# Designing a minibinder against a DUF4258 protein

The target is a DUF4258 domain-containing protein from Candidatus Desantisbacteria.

Target sequence: MKLHEIQALVKSGAFTIKSHSLPHRLKEGFAINDMIYAVLNGKIIEEYPDRSRVLIYASIPMLTKTILPLHVVCDYSDPEWIYSSGA

Starting binder: SLIDLLEAMADASDDKKLKKLVKELAKAAKKDPNKMALLISIAEKFAKLDKKMKKFVKKNRDDFIKAFKKQGGVYAIMGKNFIAAADDDN

Predicted starting complex, target first:
Amino acid sequence: MKLHEIQALVKSGAFTIKSHSLPHRLKEGFAINDMIYAVLNGKIIEEYPDRSRVLIYASIPMLTKTILPLHVVCDYSDPEWIYSSGA
Amino acid sequence: SLIDLLEAMADASDDKKLKKLVKELAKAAKKDPNKMALLISIAEKFAKLDKKMKKFVKKNRDDFIKAFKKQGGVYAIMGKNFIAAADDDN
Repeated sequence: MKLHEIQALVKSGAFTIKSHSLPHRLKEGFAINDMIYAVLNGKIIEEYPDRSRVLIYASIPMLTKTILPLHVVCDYSDPEWIYSSGA
Repeated sequence: SLIDLLEAMADASDDKKLKKLVKELAKAAKKDPNKMALLISIAEKFAKLDKKMKKFVKKNRDDFIKAFKKQGGVYAIMGKNFIAAADDDN
């Protein structure tokens, strides 16, 4: 699936978030809205077509001039799923 | 509008750096709709960290709900998460 197709689904609200699929990732401080931002403004950096997944990377500028790198896995098999991912 | 509410939230804070950043992002979001998600994500973090911004969101909960719904689509979903973050007293 192409990036703009994933972004269109997200913009319309046609997605499900699996923010708790990896419990150790909960301690990284990423909010669900950070993942939504990352899909809407990020880039596909890896593709896993055998599992219907892409890895999206985006950066979020923080107050301290620190850039928060955010990796989000999108599963597009059906339903459209977004997984929380760490730095 | 949602942007106007987020600017009003920023005006409630005593932290000049937080106010300045929200206002800069709000200006950017008025010019570029793709910046709306960034504004919401950053404003959410401030509403968790800044006591006066958090209080503003809690007091104006219904206005925020209406503004996020009016924005529509993904922003209605982001709004639910934003309000939940501001309600978190932990």

Nothing here was measured; all structures and binding effects are computed predictions.

1. How would you characterise the predicted binding of the binder mutant L18T/K45E? It is greatly impaired, so the starting design remains the parent, meaning the best design so far. On helix 2, L18 only grazes target L63, while K45 on helix 3 forms a salt bridge with target D34 and rests against M62. The mutant cannot be docked reliably. Repulsion between the new glutamate and target D34 is a likely cause, though the swaps are not separated.

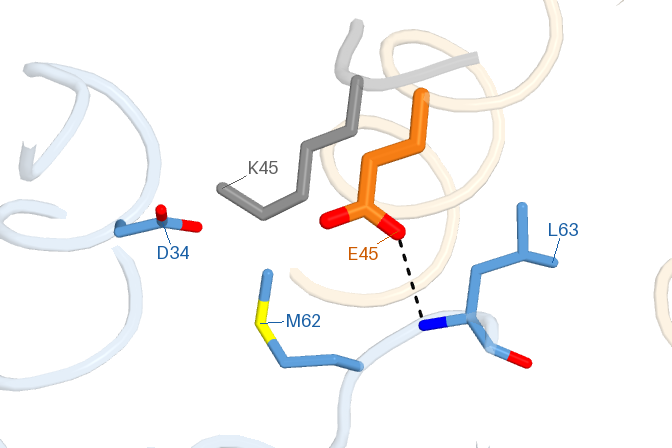
K45E near target D34, M62 and L63, with the old side chain gray, the new one orange and target residues blue. Only one of the repeated predictions is pictured each time, with dashes for its possible hydrogen bonds; a bond that most other predictions lack is treated as absent in the text.

2. Does the A43V mutant show higher predicted affinity than the parent? No, it is comparable, and the swap is dropped. Neither side chain at this helix 3 position keeps contact with the target. Binder N34 and K45 gain backbone-mediated hydrogen bonds to target N41 and G29 respectively, without evident benefit.

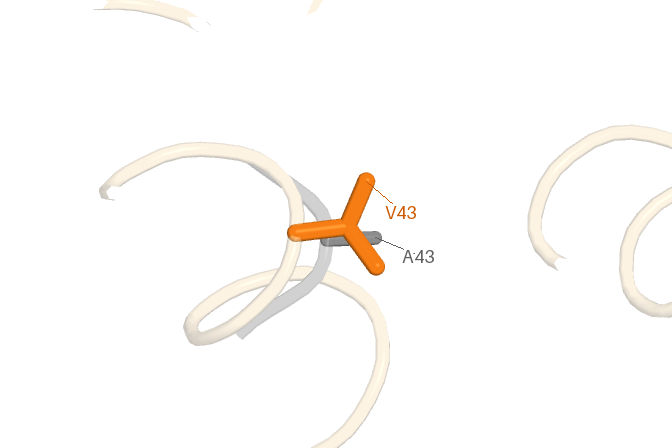
A43V, with no target residue near enough to draw.

3. Is it true, as a colleague suggests, that M78Y/F82W is predicted to bind more poorly than the parent? Yes, far more poorly. On helix 5, M78 lies against target N33 and I36 and hydrogen-bonds to N33 through its backbone, while binder F82 just brushes N33. The mutant has no dependable placement, perhaps because the larger rings crowd this patch.

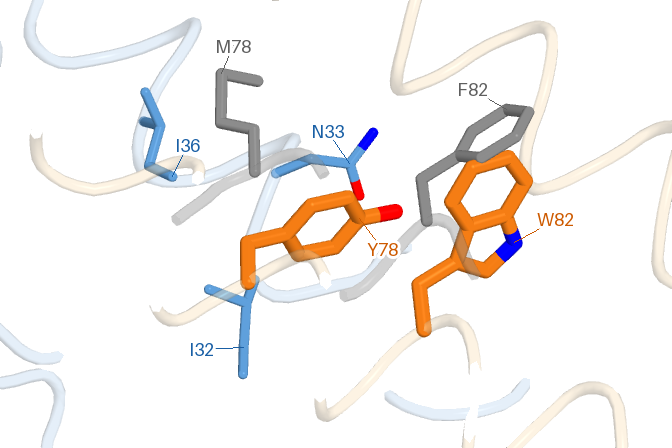
M78Y and F82W beside target I32, N33 and I36.

4. What is the predicted binding outcome of N34D? Binding is essentially unchanged, and the parent stays. Binder N34, on helix 3, lightly touches target K11 and N41, and aspartate makes a salt bridge with that lysine. The attraction may be offset by the cost of drawing both charges away from water.

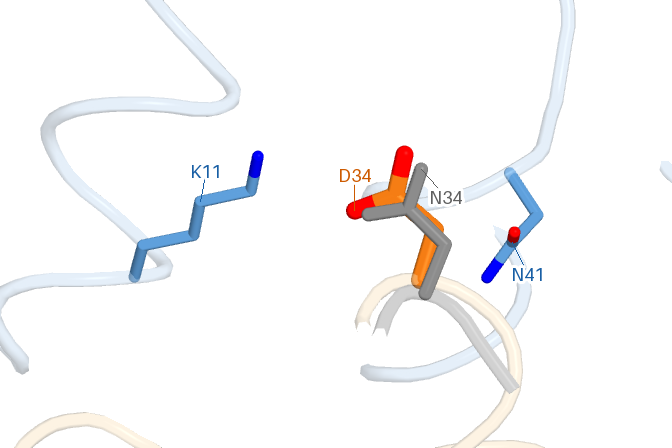
N34D beside target K11 and N41.

5. Does K17E/K48R show enhanced affinity in the prediction? Yes, and this mutant becomes the parent. Position 17, on helix 2, has no lasting target contact before or after. On helix 3, R48 just reaches target L26, where lysine had no steady partner. Binder E44 gains packing against target A31 and a hydrogen bond to the I32 backbone, and binder K45 now meets target F30. Helix 3 may be better seated, but neither swap can be credited alone.

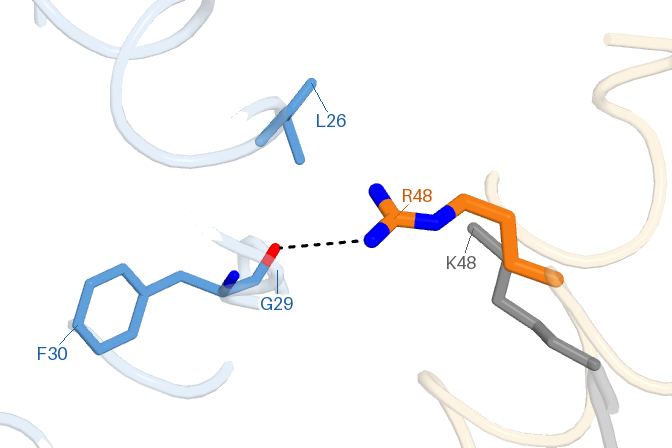
K48R near target L26, G29 and F30.

6. Would a colleague be right to expect weaker binding from E44K/R48Y? Yes, predicted binding is far weaker, and no convincing complex forms. In the parent's helix 3, R48 only skims target L26, but E44 hydrogen-bonds to target N33 and the I32 backbone. Lysine's side chain cannot accept hydrogen bonds, which could explain the loss, although the tyrosine may contribute.

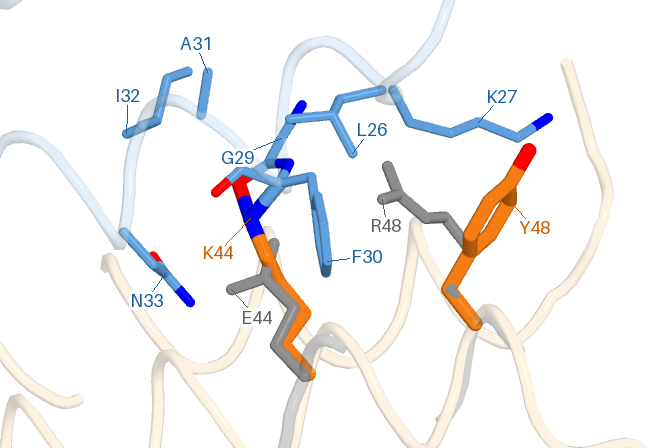
E44K and R48Y with target L26, K27 and G29 through N33.

7. How does S41D/R48S affect modelled binding? It impairs it severely, leaving the binder's position uncertain. Both swaps are on helix 3, where S41 sits against target N33 and hydrogen-bonds to its backbone. Aspartate lacks serine's donor hydroxyl and may be repelled by nearby target D34. Shortening binder R48 probably also forfeits its light contact with target L26.

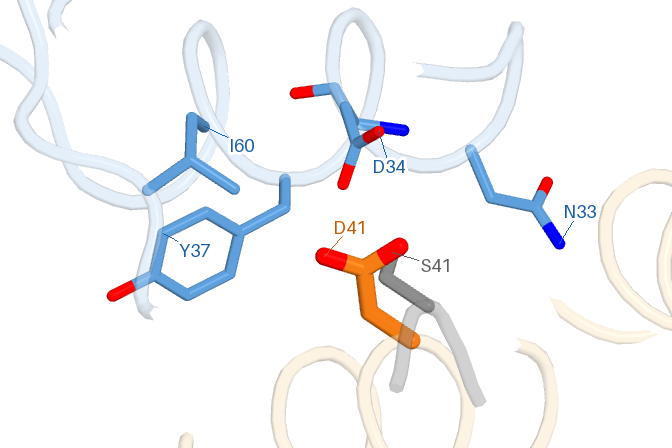
S41D among target N33, D34, Y37 and I60.

8. Is the computed affinity of I42R higher than the parent's? No, it is diminished. On helix 3, I42 grazes target P61 and L63, whereas arginine forms a salt bridge with target D34 and a hydrogen bond to the P61 backbone. However, binder S41 loses its bond to target N33, and binder K45 trades packing against target A31 and M62 for a bond to the G29 backbone. The arginine seems to disturb more than it adds, possibly by competing with K45 for target D34.

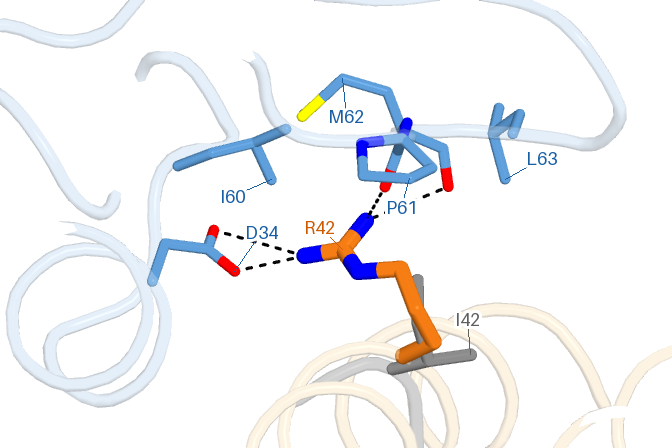
I42R beside target D34 and I60 through L63.

9. A colleague thinks K45A/F46Y binds more poorly than the parent; does the prediction agree? Yes, by a wide margin, with no reliable bound arrangement. From helix 3, K45 lies against target F30, A31, M62 and L63 and pairs with D34, while binder F46 rests on target L63. Alanine has neither lysine's reach nor its charge, a plausible cause, though tyrosine's added hydroxyl could also matter.

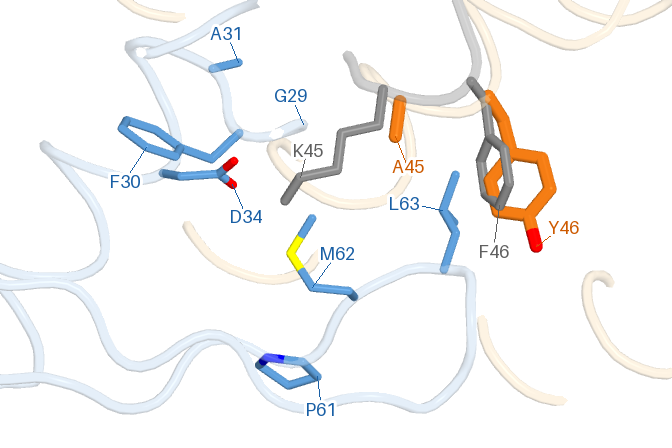
K45A and F46Y with target G29 through A31, D34 and P61 through L63.

10. How would you describe the predicted effect of E44Q? Binding is greatly impaired. Glutamine on helix 3 still hydrogen-bonds to target N33 and picks up F30, but loses A31 and the bond to the I32 backbone. Binder L38 and K45 also lose packing, despite a new bond from binder N34 to target K11. Since the shape hardly changes, the charged carboxylate, a stronger hydrogen-bond acceptor, appears to be what matters.

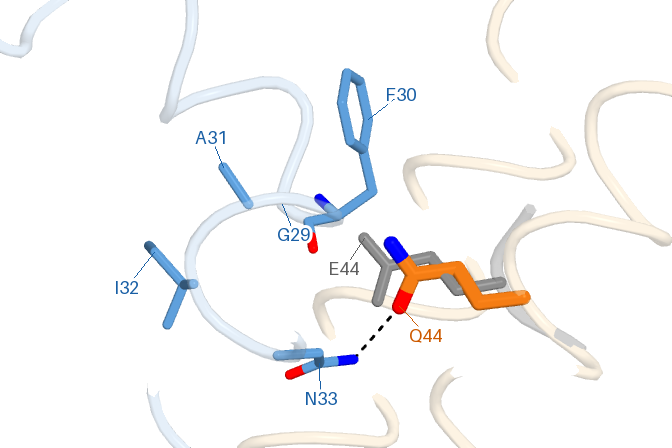
E44Q beside target G29 through N33.

11. Does I40P/M78F improve on the parent's predicted affinity? No, affinity is much diminished, and the docking is unresolved. I40 has only a marginal contact with target N33, but proline may distort helix 3. On helix 5, a rigid phenyl ring may fit target N33 and I36 less well than flexible methionine. Either swap could be responsible.

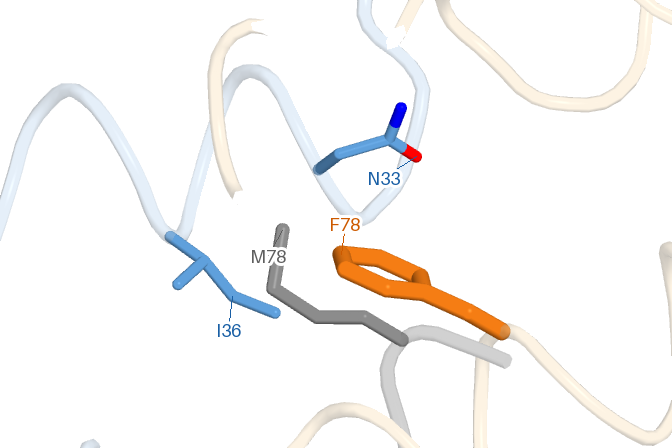
M78F beside target N33 and I36.

12. Is a colleague correct that I40T should weaken binding? Yes, the predicted loss is large, with no trustworthy placement on the target. The faint contact between I40 and target N33 does not explain this. Isoleucine may support the binder's own packing around helix 3 in a way that smaller, polar threonine cannot.

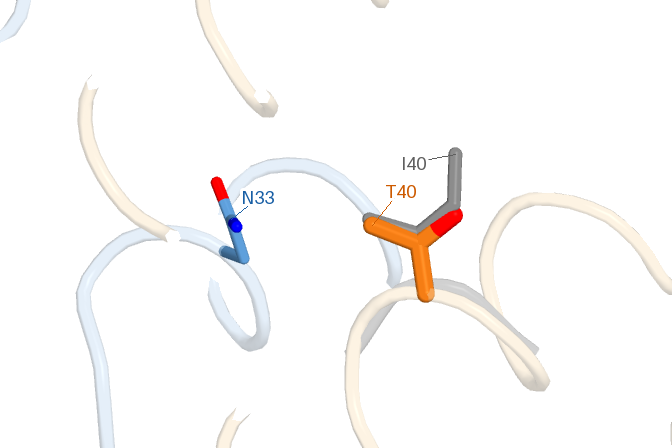
I40T near target N33.

13. What happens to computed binding with E44L/F46V? It is strongly impaired. On helix 3, leucine touches target F30 but cannot make glutamate's hydrogen bonds to I32 and N33, while valine keeps the contact with target L63. Binder R48 and L49 gain packing, and K45 and N81 lose some. The missing hydrogen bonds are the likelier cause, given E44Q, but valine's share is unknown.

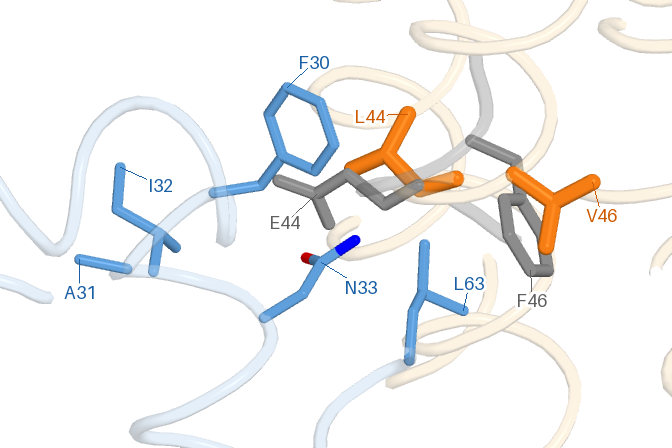
E44L and F46V with target F30 through N33 and L63.

14. Does K45V raise predicted affinity above the parent's? No, it lowers it sharply, and the binder finds no well-defined position. Valine is hydrophobic, but probably too short to reach from helix 3 to both target F30 and M62, and it cannot form a salt bridge with target D34. Here the loss comes from replacing K45 alone.

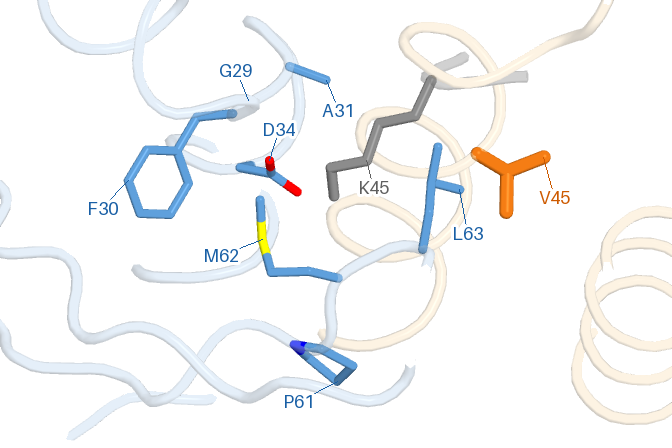
K45V laid onto the parent's pose, near target F30, A31, D34, M62 and L63.

15. Does the prediction support a colleague's view that E44D binds more poorly? Yes, far more poorly, with no credible complex. Aspartate keeps the charge but is one carbon shorter, so it probably cannot span from helix 3 to target I32 and N33. Together with E44Q, this suggests that the site needs both length and charge.

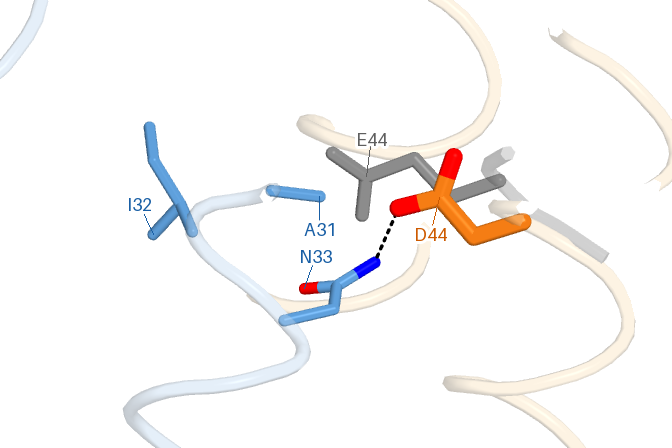
E44D beside target A31, I32 and N33.

16. How would you characterise modelled binding for V74L/M78L? It is greatly impaired, and the binding mode becomes uncertain. On helix 5, V74 nestles against target V10, K11 and F15, with a hydrogen bond between its backbone and that of K11. A larger leucine might push those backbones apart, while branching at binder position 78 might fit poorly against target N33 and I36. Their effects cannot be told apart.

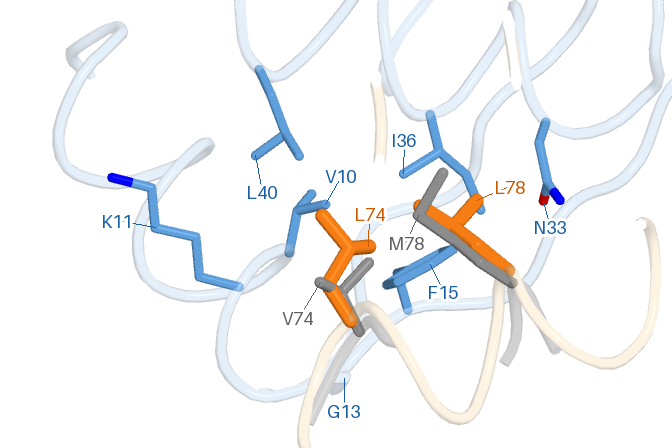
V74L and M78L laid onto the parent's pose, near target V10, K11, F15, N33 and I36.

17. Is N34A/F82Y predicted to bind more tightly than the parent? No, much less tightly. Binder position 34, on helix 3, loses its faint touch on target K11 but still skims N41, and position 82, on helix 5, still brushes target N33. Further away, binder E44 loses target A31 and I32, and binder K45 loses target F30. The local contacts do not explain that shift.

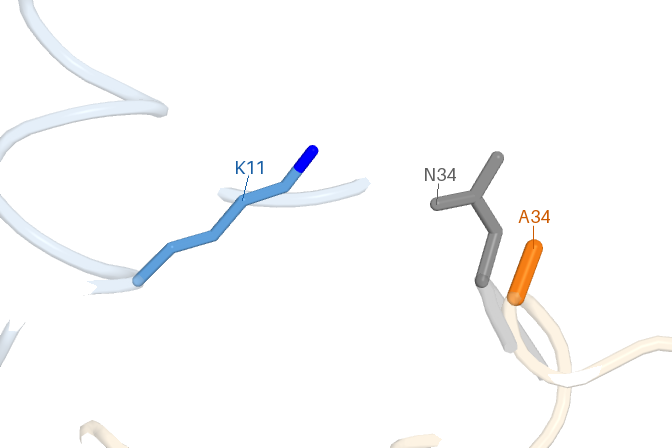
N34A near target K11.

18. Is it true, as a colleague thinks, that F46M binds more poorly than the parent? No, it is predicted to bind more strongly, and it becomes the parent. Both side chains reach from helix 3 to target L63, so the contacts alone do not explain the gain. Flexible methionine may fit around that leucine more comfortably than a flat ring.

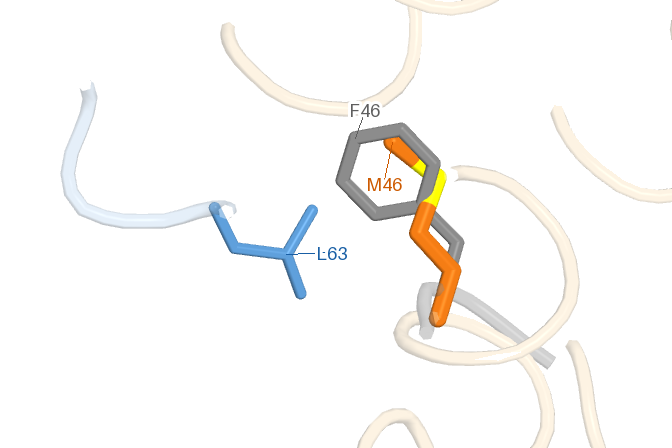
F46M beside target L63.

19. What is the predicted binding outcome of K45S? Binding is severely impaired. Serine on helix 3 retains contact with target L63 but gives up F30, A31, M62 and the D34 salt bridge. Neighbouring binder E44 also loses target A31 and its hydrogen bonds to the I32 and N33 backbone, suggesting that lysine helps hold the glutamate in place.

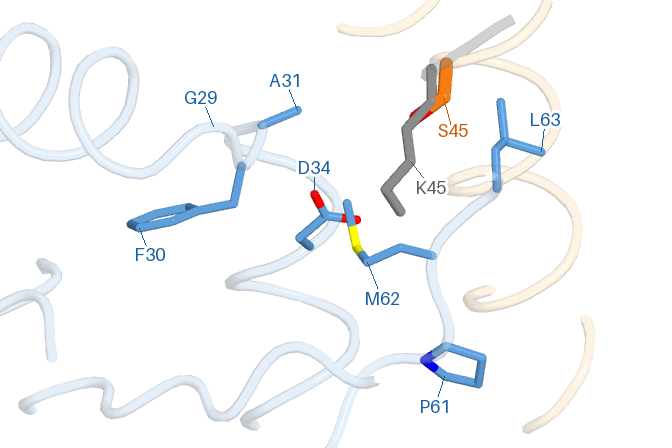
K45S with target G29 through A31, D34 and P61 through L63.

The best design is mutant 18, which carries K17E, K48R and F46M and is predicted to bind far better than the start. In its confidently modelled interface, binder E17 forms a salt bridge with target K65, and binder R48 rests against target L26.

Final binder: SLIDLLEAMADASDDKELKKLVKELAKAAKKDPNKMALLISIAEKMARLDKKMKKFVKKNRDDFIKAFKKQGGVYAIMGKNFIAAADDDN

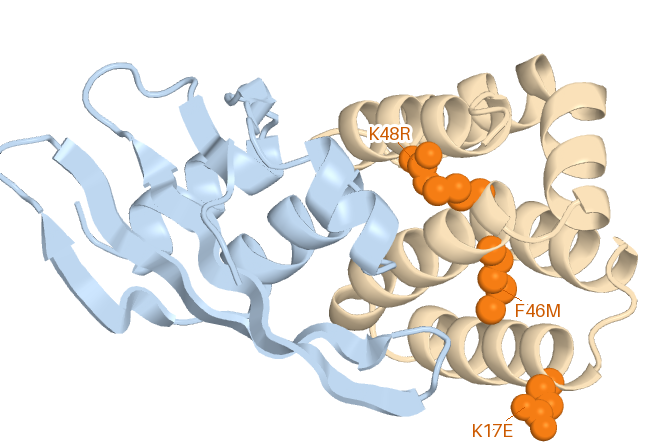
The final complex, with the target pale blue, the binder pale orange and side chains changed from the start as orange spheres.

The predictions favor a binder that surrounds target N33 with helices 3 and 5. On helix 3, they favor glutamate at 44, long enough to hydrogen-bond to the target backbone at I32 and N33, and lysine at 45, pairing with target D34 while lying against F30, A31, M62 and L63. Methionine is preferred to phenylalanine at binder position 46, and E17 and R48 help when introduced together. Binder S41 supplies a small hydrogen-bonding side chain, and L38 covers target Y37 and P61.

On helix 5, the favored design keeps hydrophobic V74, I77 and M78 against the target patch around F15 and I36, with binder N81 hydrogen-bonded to target N33. Replacements at 74 and 78 fare badly, though only paired swaps test them. The predictions argue against changing the length or charge of binder residues 44 and 45, putting threonine at 40, or adding a salt bridge that displaces existing contacts.